# Fitting a minibinder to a Streptomyces NmrA family protein

A tryptophan on a helix near the end of the target chain is the landmark of this site, which also spans a strand edge and several loops. The target is an NmrA family NAD(P)-binding protein from Streptomyces, possibly a single domain of it, and the binder has 89 residues. All structures and binding effects here are computed predictions, not experimental measurements.

Target sequence: MVDLPLPAERPLQQLGRADLGAFTAKVLFDPSSYIGQRIELASDAPTPLGMAAALGAALGREVRHERLPLGAVTNPDMHAMWAFLNGPGYRVDILSLHGVHPDISWTRYSDWAERVWAVAR

Starting binder: SPRRFPRSPASFVVEPPGDGSGRRLRLEIEPSLLLGPDELDPDAMVGALVEIEKALGRPIPPEVAAELLRPPRREPPRGRVVAIEALLD

Every mutation is made in the binder. Each trial is compared with the baseline, the best design so far.

## The first strand and nearby loops

Trial 1. What does Pro9Ala + Val13Ile + Ala44Asp do?

Prediction: The modelled interaction is about the same, so the baseline stays. Binder loop residue Pro9 rests against target Gln13, Gln14, Ala42 and Tyr90, whereas alanine only grazes the surface. Ile13 meets target Arg38 as valine does, and Asp44 gains a backbone hydrogen bond to target Arg17. Gains and losses may cancel.

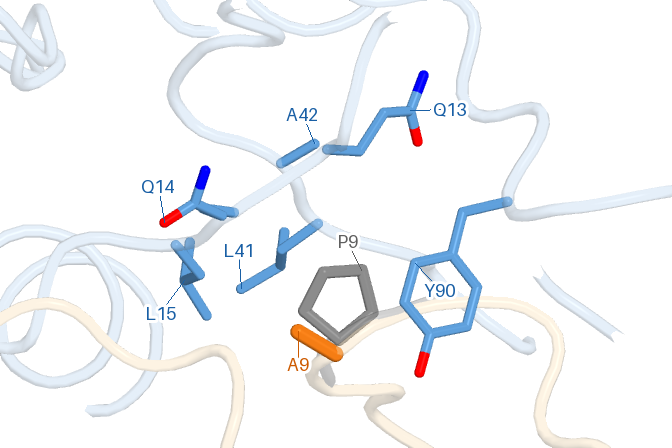
Pro9Ala, with the old side chain gray, the new one orange and target residues, including Gln13, Gln14 and Tyr90, blue. These views use one predicted model apiece and draw its polar contacts as dashes; the text counts only contacts that most of the models share.

Trial 2. How does Pro6Lys + Pro9Val fare?

Prediction: It comes out about level and is not kept. Binder position 6 skims target Phe84 and Tyr90 with either side chain. Val9 trades target Gln13 and Ala42 for Leu15, suggesting that another compact nonpolar residue can stand in for proline.

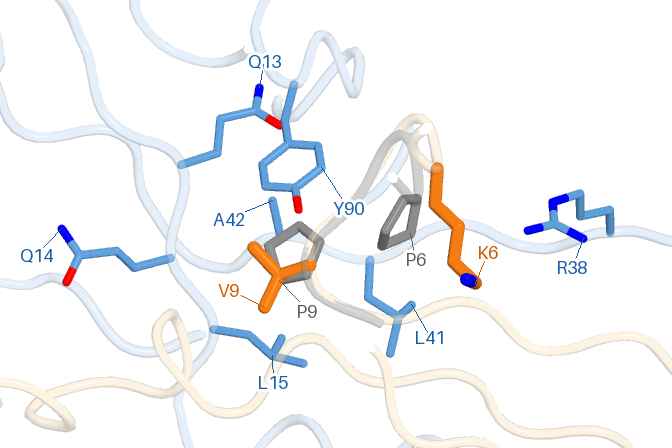
Pro6Lys + Pro9Val, shown with target Gln14, Leu15 and Tyr90.

Trial 3. What follows from Ser8Ala + Val14Leu?

Prediction: The pair is favored by the calculation and becomes the baseline. On the binder's first strand, Leu14 keeps target Tyr34 and Ile35, reaches Pro31 and adds a backbone hydrogen bond with Gln37. Ala8 lies against target Glu40 as serine does. Fuller coverage of a nonpolar patch may explain the gain, though neither mutation is tested alone.

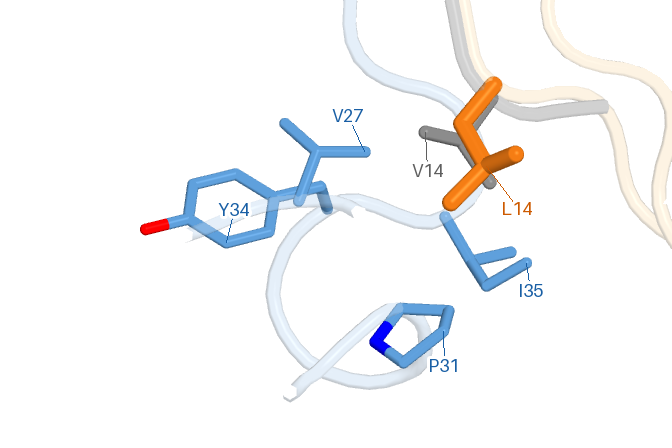
Val14Leu beside target Val27, Pro31, Tyr34 and Ile35.

Trial 4. How does Phe12Trp + Arg23Leu + Leu34Met compare?

Prediction: It is predicted to bind worse and is set aside. Binder Phe12 nestles among target Leu20, Phe23, Thr24 and Leu41. Tryptophan reaches Val27 and hydrogen-bonds to Thr24 but leaves Leu20 and Leu41, so the larger ring may fit poorly. In the binder's loops, Leu23 keeps arginine's partners and Met34 adds target Leu20, and either could also contribute.

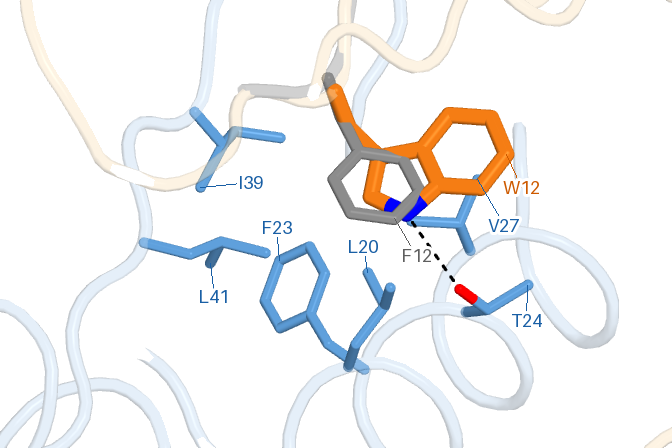
Phe12Trp among target Leu20, Phe23, Thr24, Val27 and Leu41.

Trial 5. What is the effect of Pro9Leu + Gly36Ala?

Prediction: The modelled interaction gets weaker, and the baseline stands. Leu9 has the same partners as proline, and Ala36 only brushes target Arg17 and Trp112. The contacts do not explain the loss.

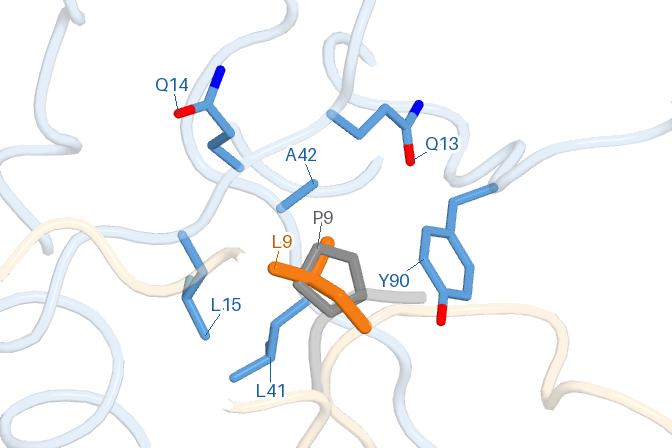
Pro9Leu near target Gln13, Gln14, Leu15 and Tyr90.

## Around the target's Leu15 loop

Trial 6. Where does Val13Ser + Arg23Trp + Leu35Met land?

Prediction: It comes out ahead, and all three mutations carry forward. Binder Met35 retains target Gln14, Leu15, Tyr109 and Trp112, adding Gly16, Thr107 and a backbone hydrogen bond to Arg17. Its flexible chain plausibly suits this partly aromatic pocket. Trp23 exchanges target Ile35 for Leu28, while Ser13 eases away from target Arg38. The credit cannot be divided among them.

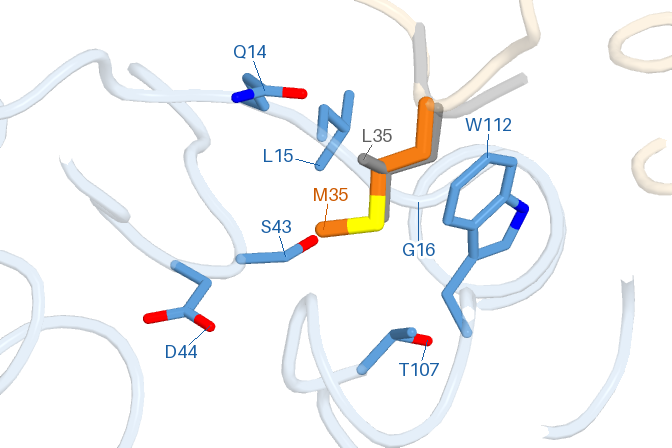
Leu35Met with target Gln14, Leu15, Gly16, Thr107 and Trp112.

Trial 7. What happens with Leu34Ile + Gly79Pro?

Prediction: The pair is computed to be unfavorable and is dropped. Ile34 touches target Leu15 and Arg17 just as leucine does, and Pro79 gains target Met81. These contacts offer no clear cause, although both new residues restrict the backbone and might strain their loops.

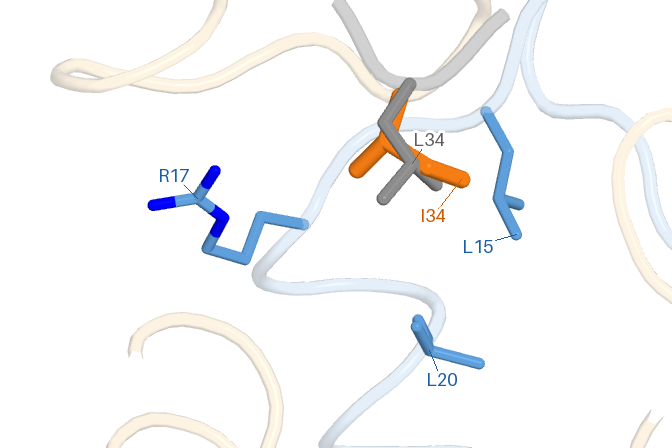
Leu34Ile beside target Leu15, Arg17 and Leu20.

Trial 8. What does Leu33Ala + Glu39Pro + Pro76Arg do?

Prediction: This design is predicted to bind better and becomes the baseline. Binder Pro39 settles against target Val116 and Trp117, where glutamate has no lasting contact. Ala33 gives up target Leu12 and Met81 but keeps Tyr90 and the backbone bond with Leu15. Binder position 76 stays off the interface. The new nonpolar contact is a plausible, untested source of the gain.

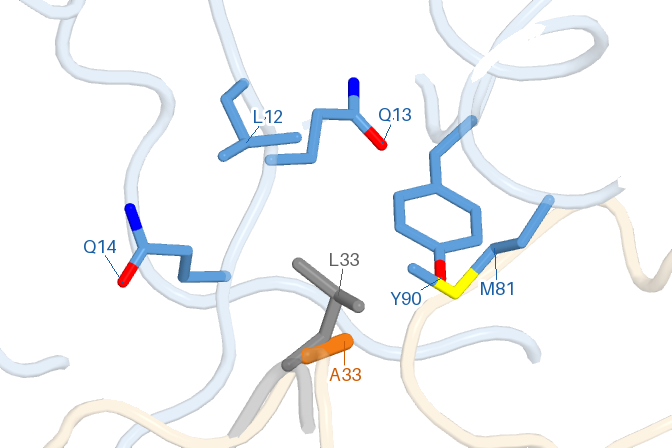
Leu33Ala near target Leu12, Met81 and Tyr90.

Trial 9. How does Glu30Asp + Leu34Ile + Glu75Asp fare?

Prediction: It is disfavored by the calculation and is not kept. Asp30, on the binder's second strand, gains a hydrogen bond to target Tyr90, Ile34 adds target Arg17, and position 75 finds no steady partner. However, binder Asp38 and Pro39 both lose target Val116, and Pro39 also loses Trp117. A shifted loop may outweigh the new bond.

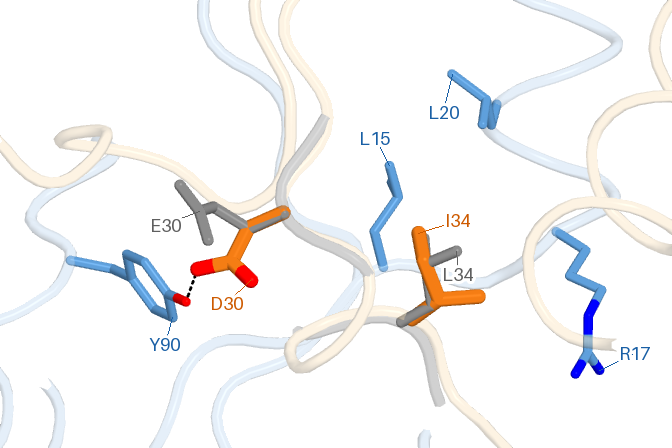
Glu30Asp + Leu34Ile with target Leu15, Arg17, Leu20 and Tyr90.

## The hydrophobic patch at target Leu20 and Phe23

Trial 10. What follows from Glu30Asp + Ala48Leu + Leu87Val?

Prediction: The modelled interaction gets much weaker, so the baseline holds. Asp30 again bonds to target Tyr90, and Leu48 reaches from the binder's helix to target Leu20. The shorter Val87 loses target Leu28, and binder Ala55 leaves target Gly21. Extra bulk at position 48 may push the helices apart, but that mutation is not isolated.

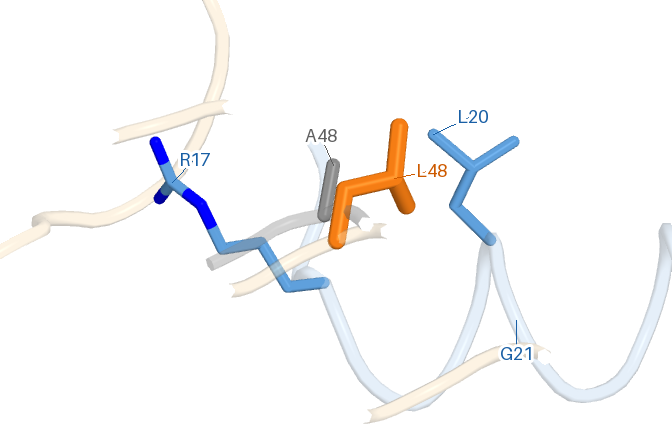
Ala48Leu opposite target Arg17, Leu20 and Gly21.

Trial 11. How does Phe12Val + Ala48Leu + Val82Leu compare?

Prediction: It comes out behind and is discarded. Val12 keeps its backbone bond with target Ile39, but of the ring's packing partners only Phe23 remains. Leu48 again meets target Leu20, while position 82 stays out of contact. An underfilled pocket is a likely contributor.

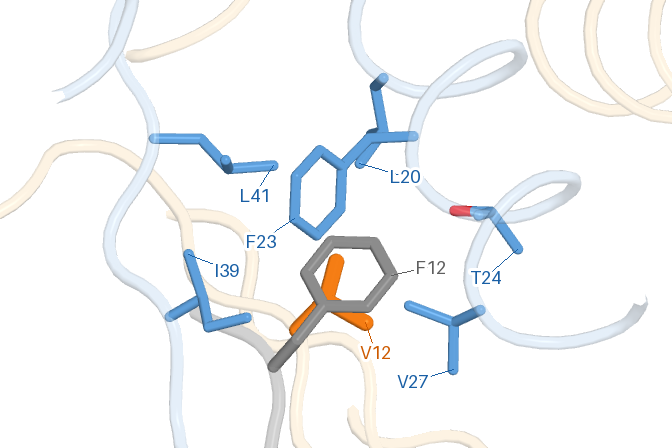
Phe12Val among target Leu20, Phe23, Thr24 and Leu41.

Trial 12. What about Phe12Val + Glu30Asp + Leu34Ile?

Prediction: The combination is computed to be unfavorable, leaving the baseline in place. Val12 touches target Phe23 and Leu41 but misses Leu20 and Thr24. Ile34 keeps target Leu15, and Asp30 bonds to target Tyr90, apparently too little to offset the missing ring and the binder loop's lost contact with target Val116.

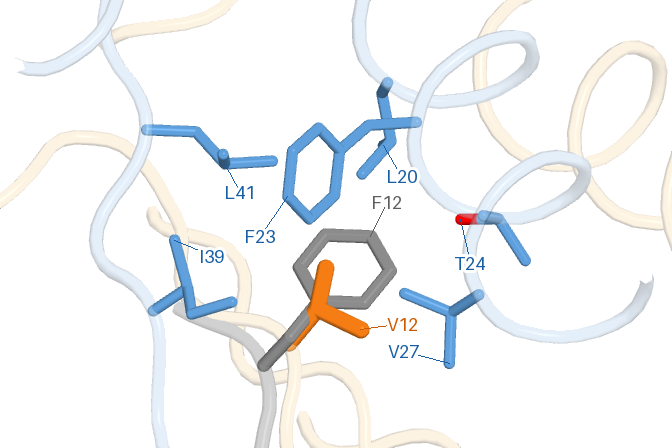
Phe12Val with target Leu20, Phe23, Ile39 and Leu41.

Trial 13. What is the effect of Ser11Leu + Phe12Asp + Met35Ser?

Prediction: It is predicted to bind far worse and is dropped. Asp12 leaves the hydrophobic pocket, where burying a charge would be costly. Leu11 abandons target Arg38 and Glu40 and takes over Phe23 and the Ile39 backbone bond, suggesting that the strand slips by one residue. Ser35 keeps its backbone bonds but no longer reaches target Thr107, Tyr109 or Trp112.

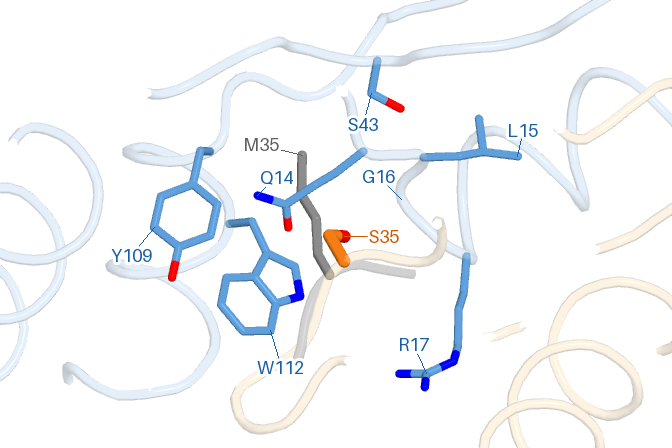
Met35Ser with target Gln14, Leu15, Tyr109 and Trp112.

## The binder's helix and the rim of the site

Trial 14. Where does Leu27His + Leu56Lys land?

Prediction: It falls far behind, and the baseline stays. Leu56 on the binder's helix lies against target Ala25, Leu28 and Phe29, and lysine holds none of them. His27 loses a light touch on target Thr24. A charge facing that nonpolar surface probably matters, though the histidine may too.

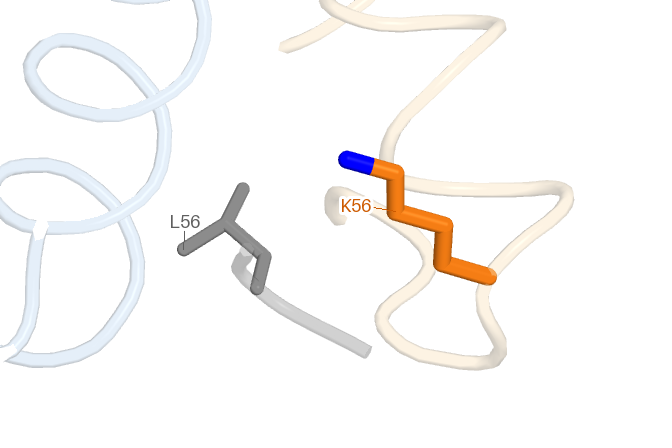
Leu56Lys, with the old binder laid onto the new pose and no target residue near enough to draw.

Trial 15. What does Glu30Asp + Leu34Ile do by itself?

Prediction: The pair is disfavored by the calculation and is not kept. Asp30 gains its bond to target Tyr90 and Ile34 adds target Arg17, while binder Arg78 loses target Asp77. The contacts give no clear explanation, but the loss in trial 9 evidently does not require Glu75Asp.

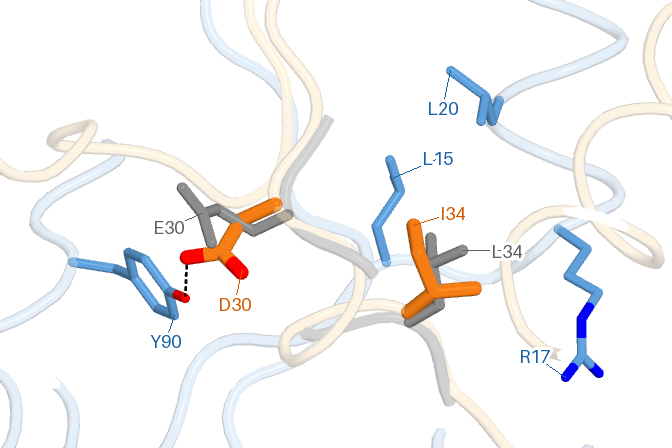
Glu30Asp + Leu34Ile near target Leu15, Arg17 and Tyr90.

Trial 16. How does Ile52Asn + Arg78Lys fare?

Prediction: It is computed to be strongly unfavorable and is set aside. Binder Ile52 sits against Gly21 and Thr24 on the target's helix, and polar asparagine loses both. Lys78 merely brushes target Asp77, whereas arginine lies along Asp77 and Met81. Either loss could help unseat the binder.

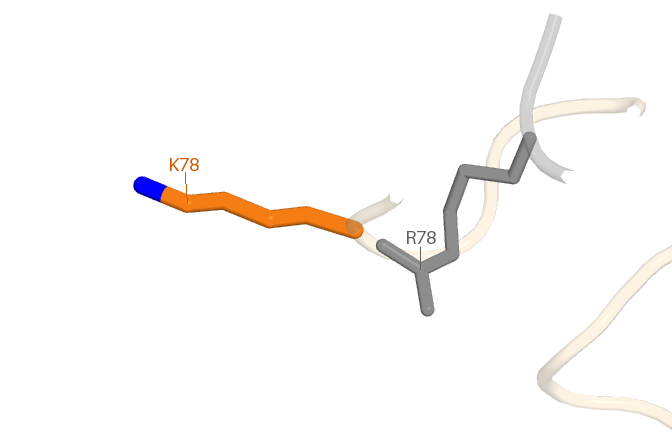
Arg78Lys, with the old binder overlaid on the new pose and no target residue within drawing range.

Trial 17. What happens with Leu14Phe + Ser32Trp + Ile52Ser?

Prediction: The modelled interaction gets far weaker, and the baseline remains. Phe14 loses target Pro31 and the backbone bonds with Gly36 and Gln37, while Ser52 loses target Thr24. Trp32 gains target Met78 and Met81, which seemingly cannot make up for a frayed strand and thinner helix contact.

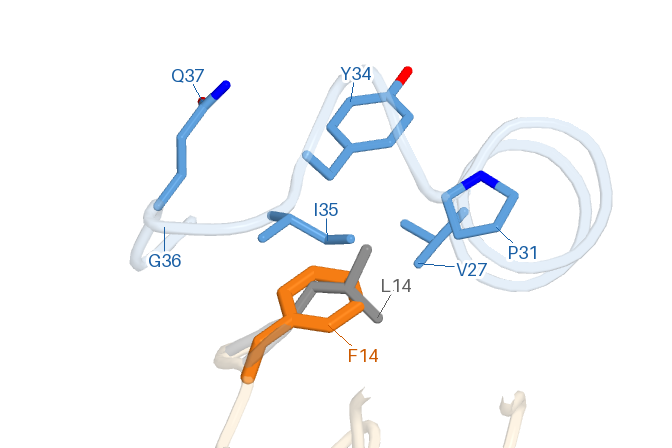
Leu14Phe beside target Pro31, Tyr34, Ile35, Gly36 and Gln37.

## The whole interface

The best design is the baseline from trial 8, carrying Ser8Ala + Val13Ser + Val14Leu + Arg23Trp + Leu33Ala + Leu35Met + Glu39Pro + Pro76Arg. It is predicted to bind far better than the start, and its interface is modelled with confidence.

Final binder: SPRRFPRAPASFSLEPPGDGSGWRLRLEIEPSALMGPDPLDPDAMVGALVEIEKALGRPIPPEVAAELLRPPRRERPRGRVVAIEALLD

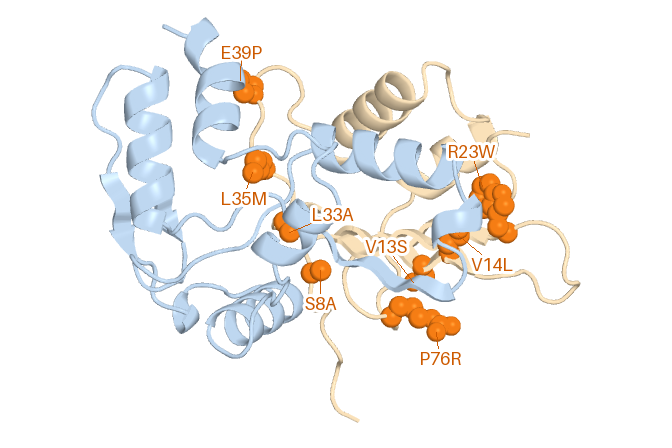
The final complex, with the target pale blue, the binder pale orange and side chains that differ from the start as orange spheres.

Because mutations come in groups, the preference at each position is an inference. The predictions favor a binder strand paired with the target backbone from Gly36 to Leu41, with phenylalanine at binder position 12 filling the hydrophobic pocket and leucine at 14 covering the adjacent patch. In the binder's loop they favor leucine at 34, methionine at 35 against target Tyr109 and Trp112, and proline at 39 against target Val116 and Trp117. On the binder's helix, nonpolar Ile52 and Leu56 complete the interface, while binder positions 9, 13 and 33 tolerate smaller side chains.

The calculations disfavor designs that resize the ring at 12, put a ring at 14, or place polar or charged groups at 12, 35, 52 or 56. Designs with isoleucine at 34 or leucine at 48 also fall behind, as do those with aspartate at 30, despite its added hydrogen bond.